# Side-chain swaps in a nanobody against a nucleotidyl transferase domain

The target was a polymerase nucleotidyl transferase domain-containing protein from the TACK group.

Target sequence, possibly a single domain: MEDAEIIRRRLRAREEAIRRVRSFAESLRGRYAVVLVGSYARGDFNVWSDVDVVVVGDFAGNPLERLKGIDAPPGFEIIPLTPAELVERALKRDPLALEVLSTGVVVRDDFGLVERLKALGFRR

Starting nanobody, numbered sequentially along the chain: EVQLVESGGGLVQPGGSLRLSCAASGRTFGVNPVGWYRQAPGKGRELVAGINLIVGFTGYADSVKGRFTISRDNAKNTLYLQMNSLRPEDTAVYYCAFKASTYENGIRYTYTYWGQGTLVTVSS

Computed backbone of the complex, before any changes:
């Protein structure tokens, strides 16, 4: 009984994280893909965990410049990538890209990129 | 300037109760993670209980489940820990912790703020 309640509370917290990422993604004007990654995506979060979000967009400049243009909600950790950068990381089997393609929760993908990369066998 | 001040510690017999308080100033808790850690003599600091309102999650260490209750009062910007059925193993310095972000030159920095601690001694 107590174990089942603990599981339900964790599932509700994960669902809320997804809802907040979806709401954030909907607020972005332009062409983007948005993927929840990290401990909330995997389900192994704790009370201190950040909501880790990969934002794929047609950014100019370095990551710091990209972040200035993104109004992130409290507790979000934004990782801004271009479509080319995500593809390159997937080809190199970078852990972040592998998370995007495996445990990541896609809430928006204006490029169709994540689906295409998964179809090419970039998993795990 | 964020400051956390714990109170309510003391000497109590096994089976007794104490209520710890942590008053915060300089910044409201808001939806950010807040919680209680403890450090027993000769041991490392461990998480006791925490509240994360970003995703609506409250967590407890297994050793305190069913005996301790964390709560907060937003109007008073105060965090509480109700400790019941106290055991000698609960003897420790209890710390309030608050995780929040600040912006500097457009860059988000996340910090954990700590109180000075309040001693709880459970002894016959």
């Amino acid at each position: 009984m107590e174990d089942a309640e603990i599981i339900r509370r964790r599932l509700r917290a994960r669902e809320e994280a997804i809802r907040r990422v979806r709401s954030f993604a909907e607020s972005l004007r332009g062409r983007y893909a948005v993927v929840l990654v990290g401990s909330y995506a995997r389900g192994d979060f704790n009370v201190w965990s950040d909501v880790d979000v990969v934002v794929v967009g047609d950014f100019a400049g370095n990551p710091l410049e990209r972040l200035k243009g993104i109004d992130a909600p409290p507790g979000f950790e934004i990782i801004p990538l271009t479509p080319a950068e995500l593809v390159e990381r997937a080809l190199k089997r970078d852990p972040l890209a592998l998370e995007v393609l495996s445990t990541g929760v896609v809430v928006r993908d204006d490029f169709g990129l994540v689906e295409r990369l998964k179809a090419l066998g970039f998993r795990r | 300037e964020v400051q956390l001040v714990e109170s309510g510690g003391g000497l109590v017999q096994p089976g007794g109760s104490l209520r710890l308080s942590c008053a915060a100033s300089g910044r409201t808790f808001g939806v950010n993670p807040v919680g209680w850690y403890r450090q027993a003599p000769g041991k490392g600091r461990e998480l006791v209980a925490g509240i994360n309102l970003i995703v609506g999650f409250t967590g407890y260490a297994d050793s305190v489940k069913g005996r301790f209750t964390i709560s907060r009062d937003n109007a008073k910007n105060t965090l509480y820990l109700q400790m019941n059925s106290l055991r000698p193993e609960d003897t420790a310095v209890y710390y309030c912790a608050f995780k929040a972000s600040t912006y500097e030159n457009g860059i988000r920095y996340t910090y954990t703020y700590w109180g000075q601690g309040t001693l709880v001694t459970v002894s016959s």

Every structure and outcome here was computed, and no affinity was measured.

## P33A/E104V

The P33A/E104V variant was predicted to strengthen binding. In the binder's CDR1, Ala33 rested against target Trp48 as proline had, while CDR3 position 104 had no lasting contact with either side chain. Elsewhere, binder Asn52 gained hydrogen bonds to target Tyr40 and the Ser49 backbone, although binder Val31 left target Pro74. A small repositioning may explain the gain, but neither swap could be credited alone. This variant became the parent sequence.

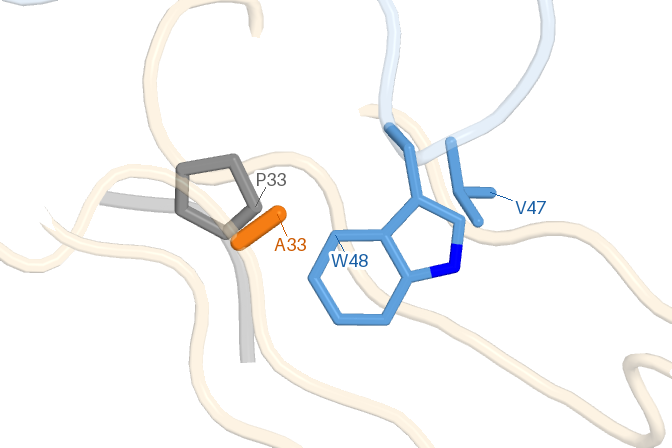
P33A beside target Val47 and Trp48, with the old side chain gray, the new one orange and target residues blue. Dashes in these pictures mark polar contacts in a single prediction; the description keeps to bonds found in a majority of the models.

## N32G/G35Y/F57R

N32G/G35Y/F57R was predicted to be strongly deleterious and could not be placed reliably on the target. Binder Phe57, in CDR2, had lain against target Arg10, Ala13, Phe45 and Val47, so arginine would bring positive charge to a partly nonpolar, already basic patch. Tyrosine at binder position 35 may also have crowded target Trp48. The parent sequence was kept.

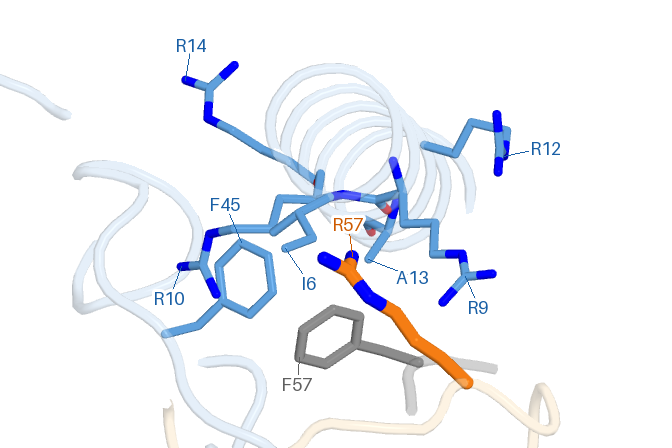
F57R, overlaid on the parent's pose, near target Arg10, Ala13 and Phe45.

## I54V/N105G/Y109V

With I54V/N105G/Y109V, the modelled interaction got stronger. In CDR2, Val54 kept its backbone hydrogen bond to target Arg20 but gave up isoleucine's packing against Pro74 and Gly75. In CDR3, Gly105 only grazed the target and position 109 stayed clear of it. Binder Asn32 now reached target Gly75, and binder Tyr103 settled against target Leu67 and Ala72, suggesting that the smaller residues together let the loops seat better. All three swaps entered the parent sequence.

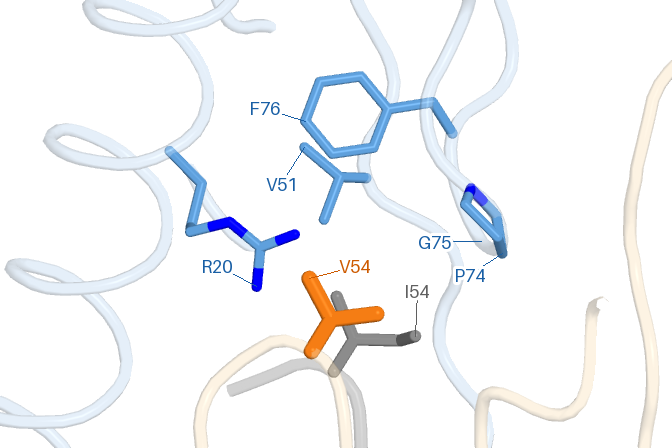
I54V among target Arg20, Pro74 and Gly75.

## L53T/K99R

L53T/K99R was predicted to be neutral, leaving the parent sequence unchanged. Binder position 53 made no persistent contact before or after. In CDR3, Arg99 preserved lysine's salt bridge to target Asp50 and its packing on Trp48, but lost the hydrogen bond to the Trp48 backbone. Either long, positive side chain seemed to suit this site.

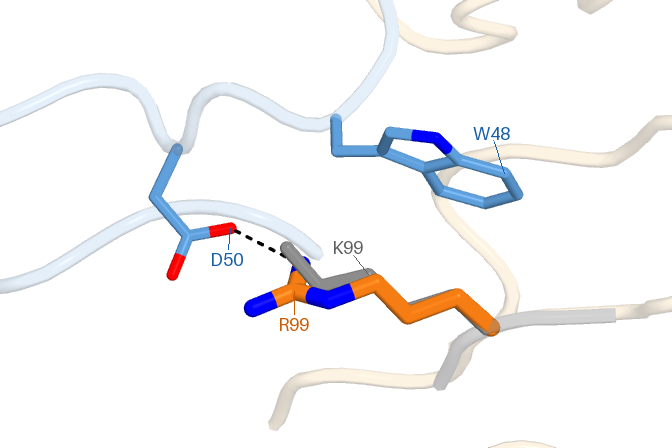
K99R beside target Trp48 and Asp50.

## V34I/G106K/R108K

The V34I/G106K/R108K variant was expected to be a weaker binder and was dropped. Binder Arg108 had formed salt bridges with target Asp50 and Glu77, whereas lysine hydrogen-bonded to the Phe76 backbone instead. Arginine's broad guanidinium group may be better at spanning two carboxylates. Binder Tyr103 also lost target Leu67 and Ile78, while Ile34 and Lys106 only skimmed the target.

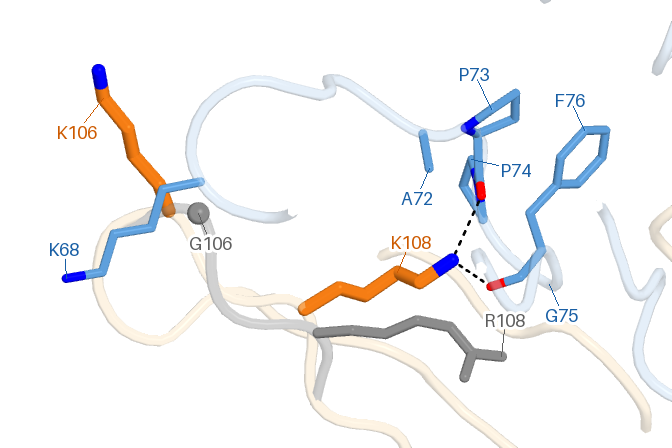
R108K and G106K, with the parent overlaid on the new pose, near target Lys68 and Phe76.

## V54L/G59S/Y103W

V54L/G59S/Y103W was predicted to diminish binding, so the parent sequence stood. Binder Leu54 added packing against target Arg20, Val51, Gly75 and Phe76, and Ser59 remained peripheral. However, binder Tyr103 had touched target Leu67, Ala72 and Ile78 and hydrogen-bonded to the Ile78 backbone, and tryptophan retained only Leu67. The larger ring probably fitted poorly, outweighing the new contacts.

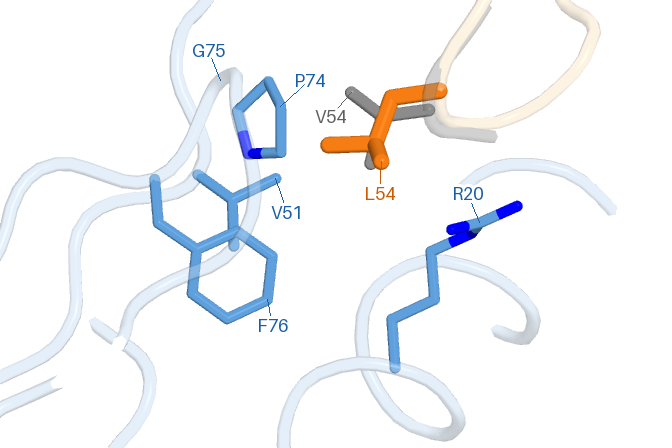
V54L among target Arg20, Val51, Gly75 and Phe76.

## T58I/K99R

T58I/K99R left predicted binding essentially unchanged and was not adopted. Binder position 58 lost only a glancing contact with target Val47. Binder Arg99 again held target Asp50 and Trp48 without the backbone hydrogen bond, supporting the idea that charge and reach mattered more than that bond.

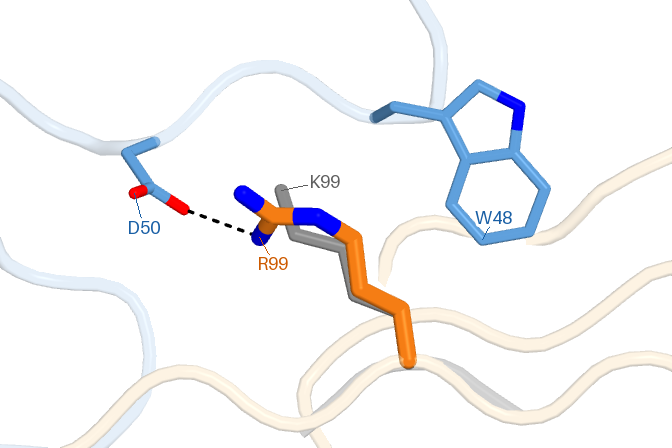
K99R next to target Trp48 and Asp50.

## F57R/G59K/G106I

F57R/G59K/G106I was predicted to weaken binding greatly, yielded no dependable binding mode and was discarded. The binder again lost the Phe57 ring from its site between target Arg10 and Val47. That repeat cast suspicion on Arg57, although the swaps also put bulk where binder Gly59 had brushed target Val47 and Gly106 had brushed Leu64, Leu67 and Lys68.

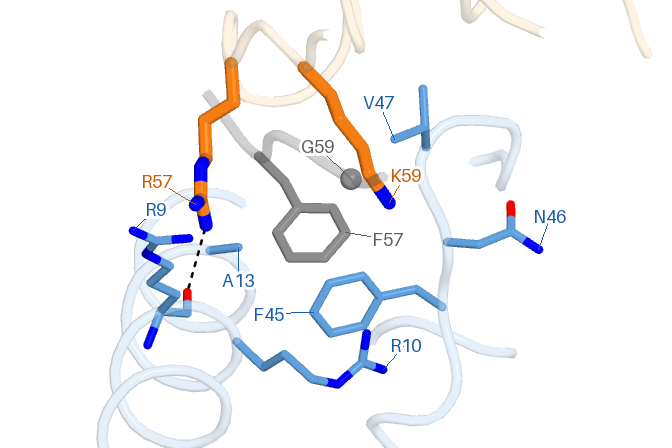
F57R and G59K near target Arg10, Phe45 and Val47.

## F29D/V55T/Y111N

F29D/V55T/Y111N was predicted to boost binding. In CDR2, Thr55 kept valine's packing against target Ala13, Ala17 and Tyr40, lost Glu16 and added a hydrogen bond to Tyr40. Threonine offers nearly the same shape plus a hydroxyl, a plausible match for this site. Binder Asp29 only grazed target Pro74 and Asn111 made no lasting contact, but binder Asn32 and Thr102 both came to rest on Pro74. The swaps, whose separate effects were unknown, all joined the parent sequence.

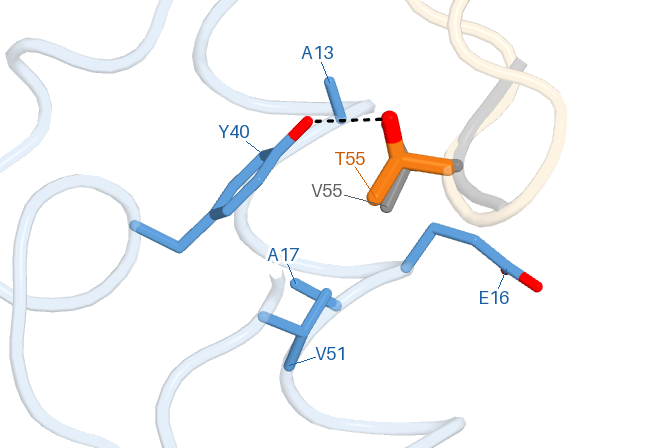
V55T beside target Ala13, Ala17 and Tyr40.

## L53P/K99S/I107V

The modelled interaction got much weaker with L53P/K99S/I107V, which was set aside. Binder Ser99, short and uncharged, lost lysine's hold on target Trp48 and Asp50, and Val107 no longer reached target Leu64. Binder Tyr37 also lost its hydrogen bond to Trp48. Since arginine had been tolerated at 99, losing length and charge was a likely cause, though Pro53 could have distorted CDR2.

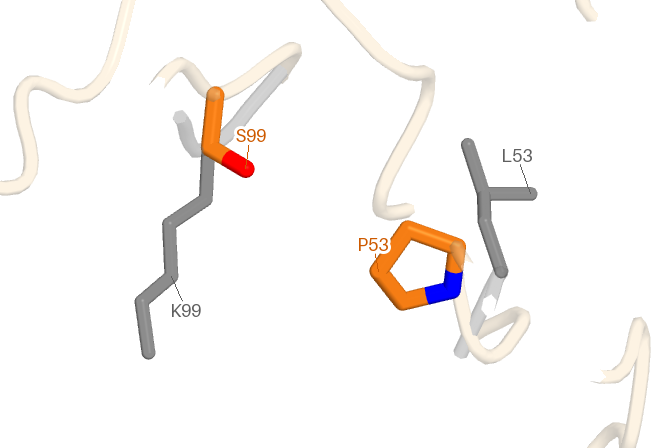
K99S and L53P, with the parent overlaid on the new pose and no target residue near enough to show.

## A33L/G50Y

A33L/G50Y was expected to be a far weaker binder, with no trustworthy placement, and was not kept. Binder Ala33 had sat against target Trp48, and binder Gly50 had lain just beside target Val47. The larger side chains probably filled space that this target loop needed.

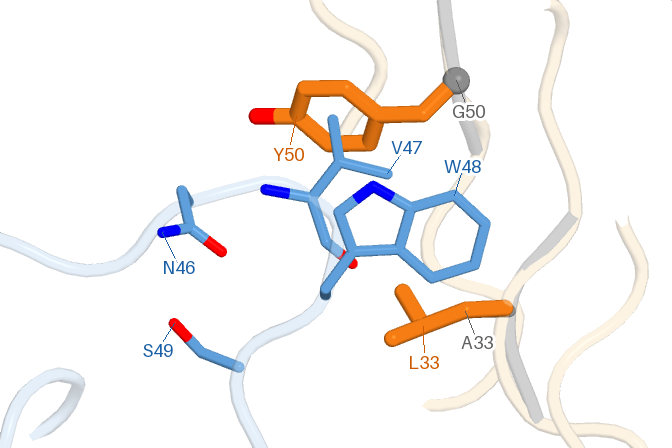
G50Y and A33L, overlaid on the parent's pose, beside target Val47 and Trp48.

## T102I/G106D

T102I/G106D was predicted to be deleterious, and the parent sequence stayed. Binder Asp106 packed against target Lys68, but Ile102 lost threonine's contact with target Pro74. Binder Ser101 lost its main-chain hydrogen bond with target Gly75, and Tyr103 left Leu67 and Ala72. Although binder Arg108 found new backbone partners, CDR3 appeared to have shifted into a poorer fit.

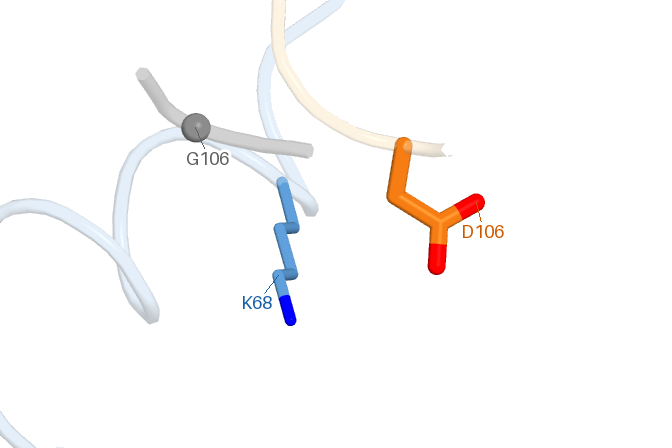
G106D near target Lys68, with the parent overlaid on the new pose.

## F57S/Y103F

F57S/Y103F was predicted to diminish binding sharply and went no further. Binder Ser57 merely skimmed target Ala13 and Val47, where phenylalanine had covered a broad patch. Binder Phe103 kept none of tyrosine's contacts, hinting that the hydroxyl helped hold the ring by target Ile78. With both aromatic sites altered, the loss could not be apportioned.

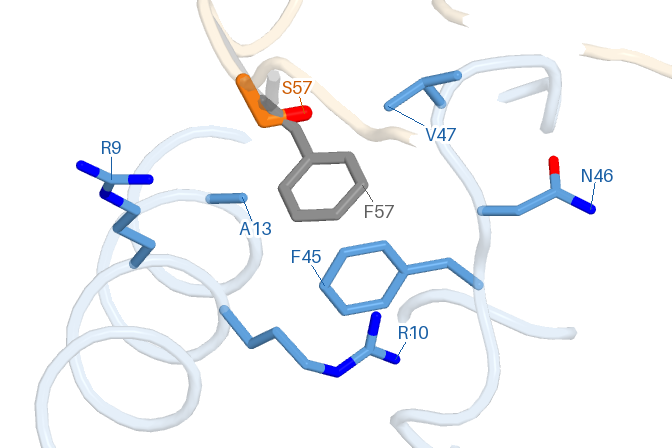
F57S near target Ala13, Phe45 and Val47.

## G35R/Y103P

G35R/Y103P was predicted to weaken binding severely and was also left behind. Binder Pro103 lost the tyrosine's contacts with target Leu67, Ala72 and Ile78. Binder Arg35, in CDR1, packed against target Trp48, but framework Tyr37 lost both its packing and its hydrogen bond there. The new side chain may have displaced a better partner.

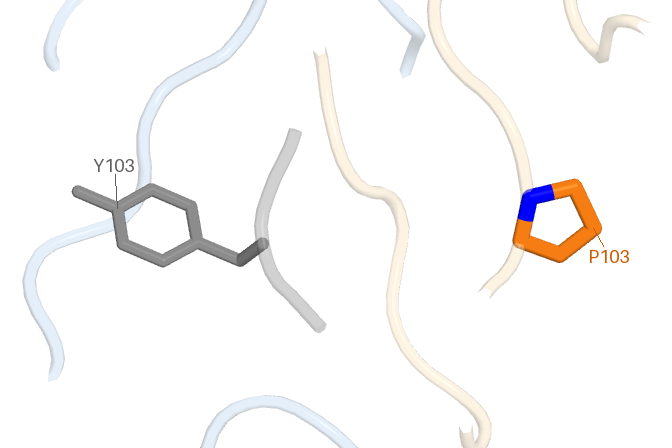
Y103P, with the parent overlaid on the new pose and no target residue within drawing range.

## G50H/V54I

The G50H/V54I variant was expected to be a much weaker binder, lacked a credible bound structure and was dropped. Isoleucine at binder position 54 had been accommodated in the starting design. The likelier cause was therefore binder His50, which placed a ring where glycine had left room for target Val47.

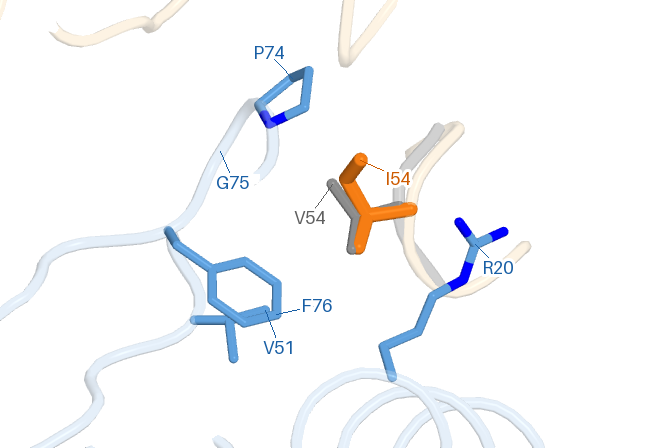
V54I near target Arg20, Pro74 and Gly75.

## G35Q/G50L

G35Q/G50L was predicted to be highly deleterious, so both glycines stayed. Binder Gln35 packed against target Trp48, and binder Leu50 against Val47 and Trp48. In exchange, binder Ala33 and Tyr37 lost their hold on Trp48. The glycines had made little contact themselves and were probably valuable for the space they left.

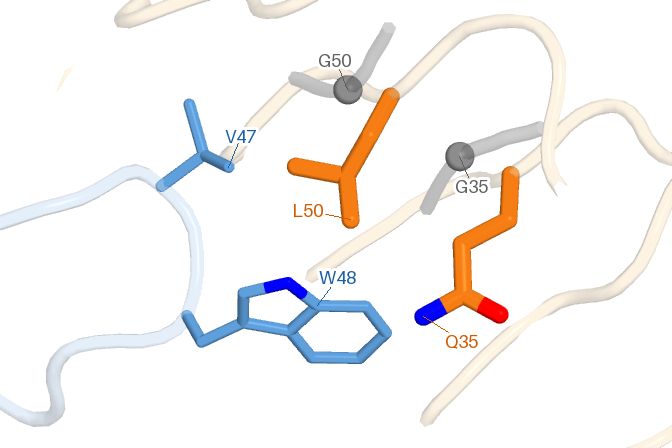
G50L and G35Q against target Val47 and Trp48.

## V54K/G59R/G106I

With V54K/G59R/G106I, the modelled interaction got far weaker and no reliable complex emerged, so the parent sequence was retained. Binder Val54 had packed against target Arg20, which might repel lysine. Arg59 and Ile106 also replaced binder glycines lying close to the target, so no single cause could be identified.

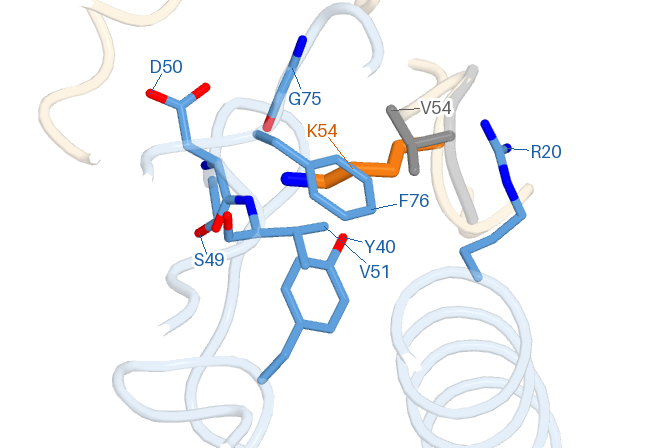
V54K, overlaid on the parent's pose, near target Arg20, Val51 and Phe76.

## The resulting nanobody

The best design carried F29D/P33A/I54V/V55T/E104V/N105G/Y109V/Y111N. It was expected to be a far stronger binder than the starting nanobody, and its interface was predicted with confidence.

Final sequence: EVQLVESGGGLVQPGGSLRLSCAASGRTDGVNAVGWYRQAPGKGRELVAGINLVTGFTGYADSVKGRFTISRDNAKNTLYLQMNSLRPEDTAVYYCAFKASTYVGGIRVTNTYWGQGTLVTVSS

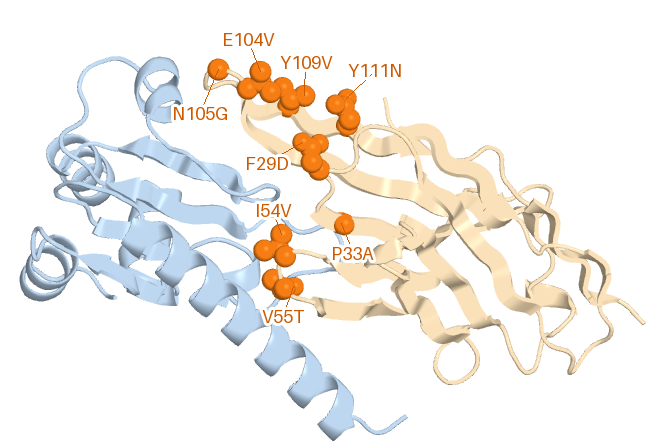
The final complex, with the target pale blue, the binder pale orange and side chains that differ from the start as orange spheres.

## What this target wants from a binder

The predictions favored an open cradle for target Val47 and Trp48. Binder Ala33, Tyr37 and Leu47 surrounded the tryptophan, with a long positive residue at 99, lysine or arginine, also pairing with target Asp50. Every variant that enlarged binder Gly35 or Gly50 fared far worse.

In CDR2, they favored Phe57 against the target's Arg10, Ala13 and Phe45 patch, a compact valine at 54 by target Arg20, and Asn52 and Thr55 as hydrogen-bond partners for target Tyr40. In CDR3, they favored Tyr103 against target Leu67, Ala72 and Ile78, Ile107 on Leu64, and Arg108 between Asp50 and Glu77. Binder Ser101 and Thr102, helped by Asn32, held the target's Pro74 and Gly75 loop.

Because swaps always came in groups, these preferences remained inferences. The predictions argued against replacing binder Phe57 or Tyr103, adding positive charge near target Arg10 or Arg20, enlarging binder Gly59 or Gly106, and gaining new contacts at the expense of established ones.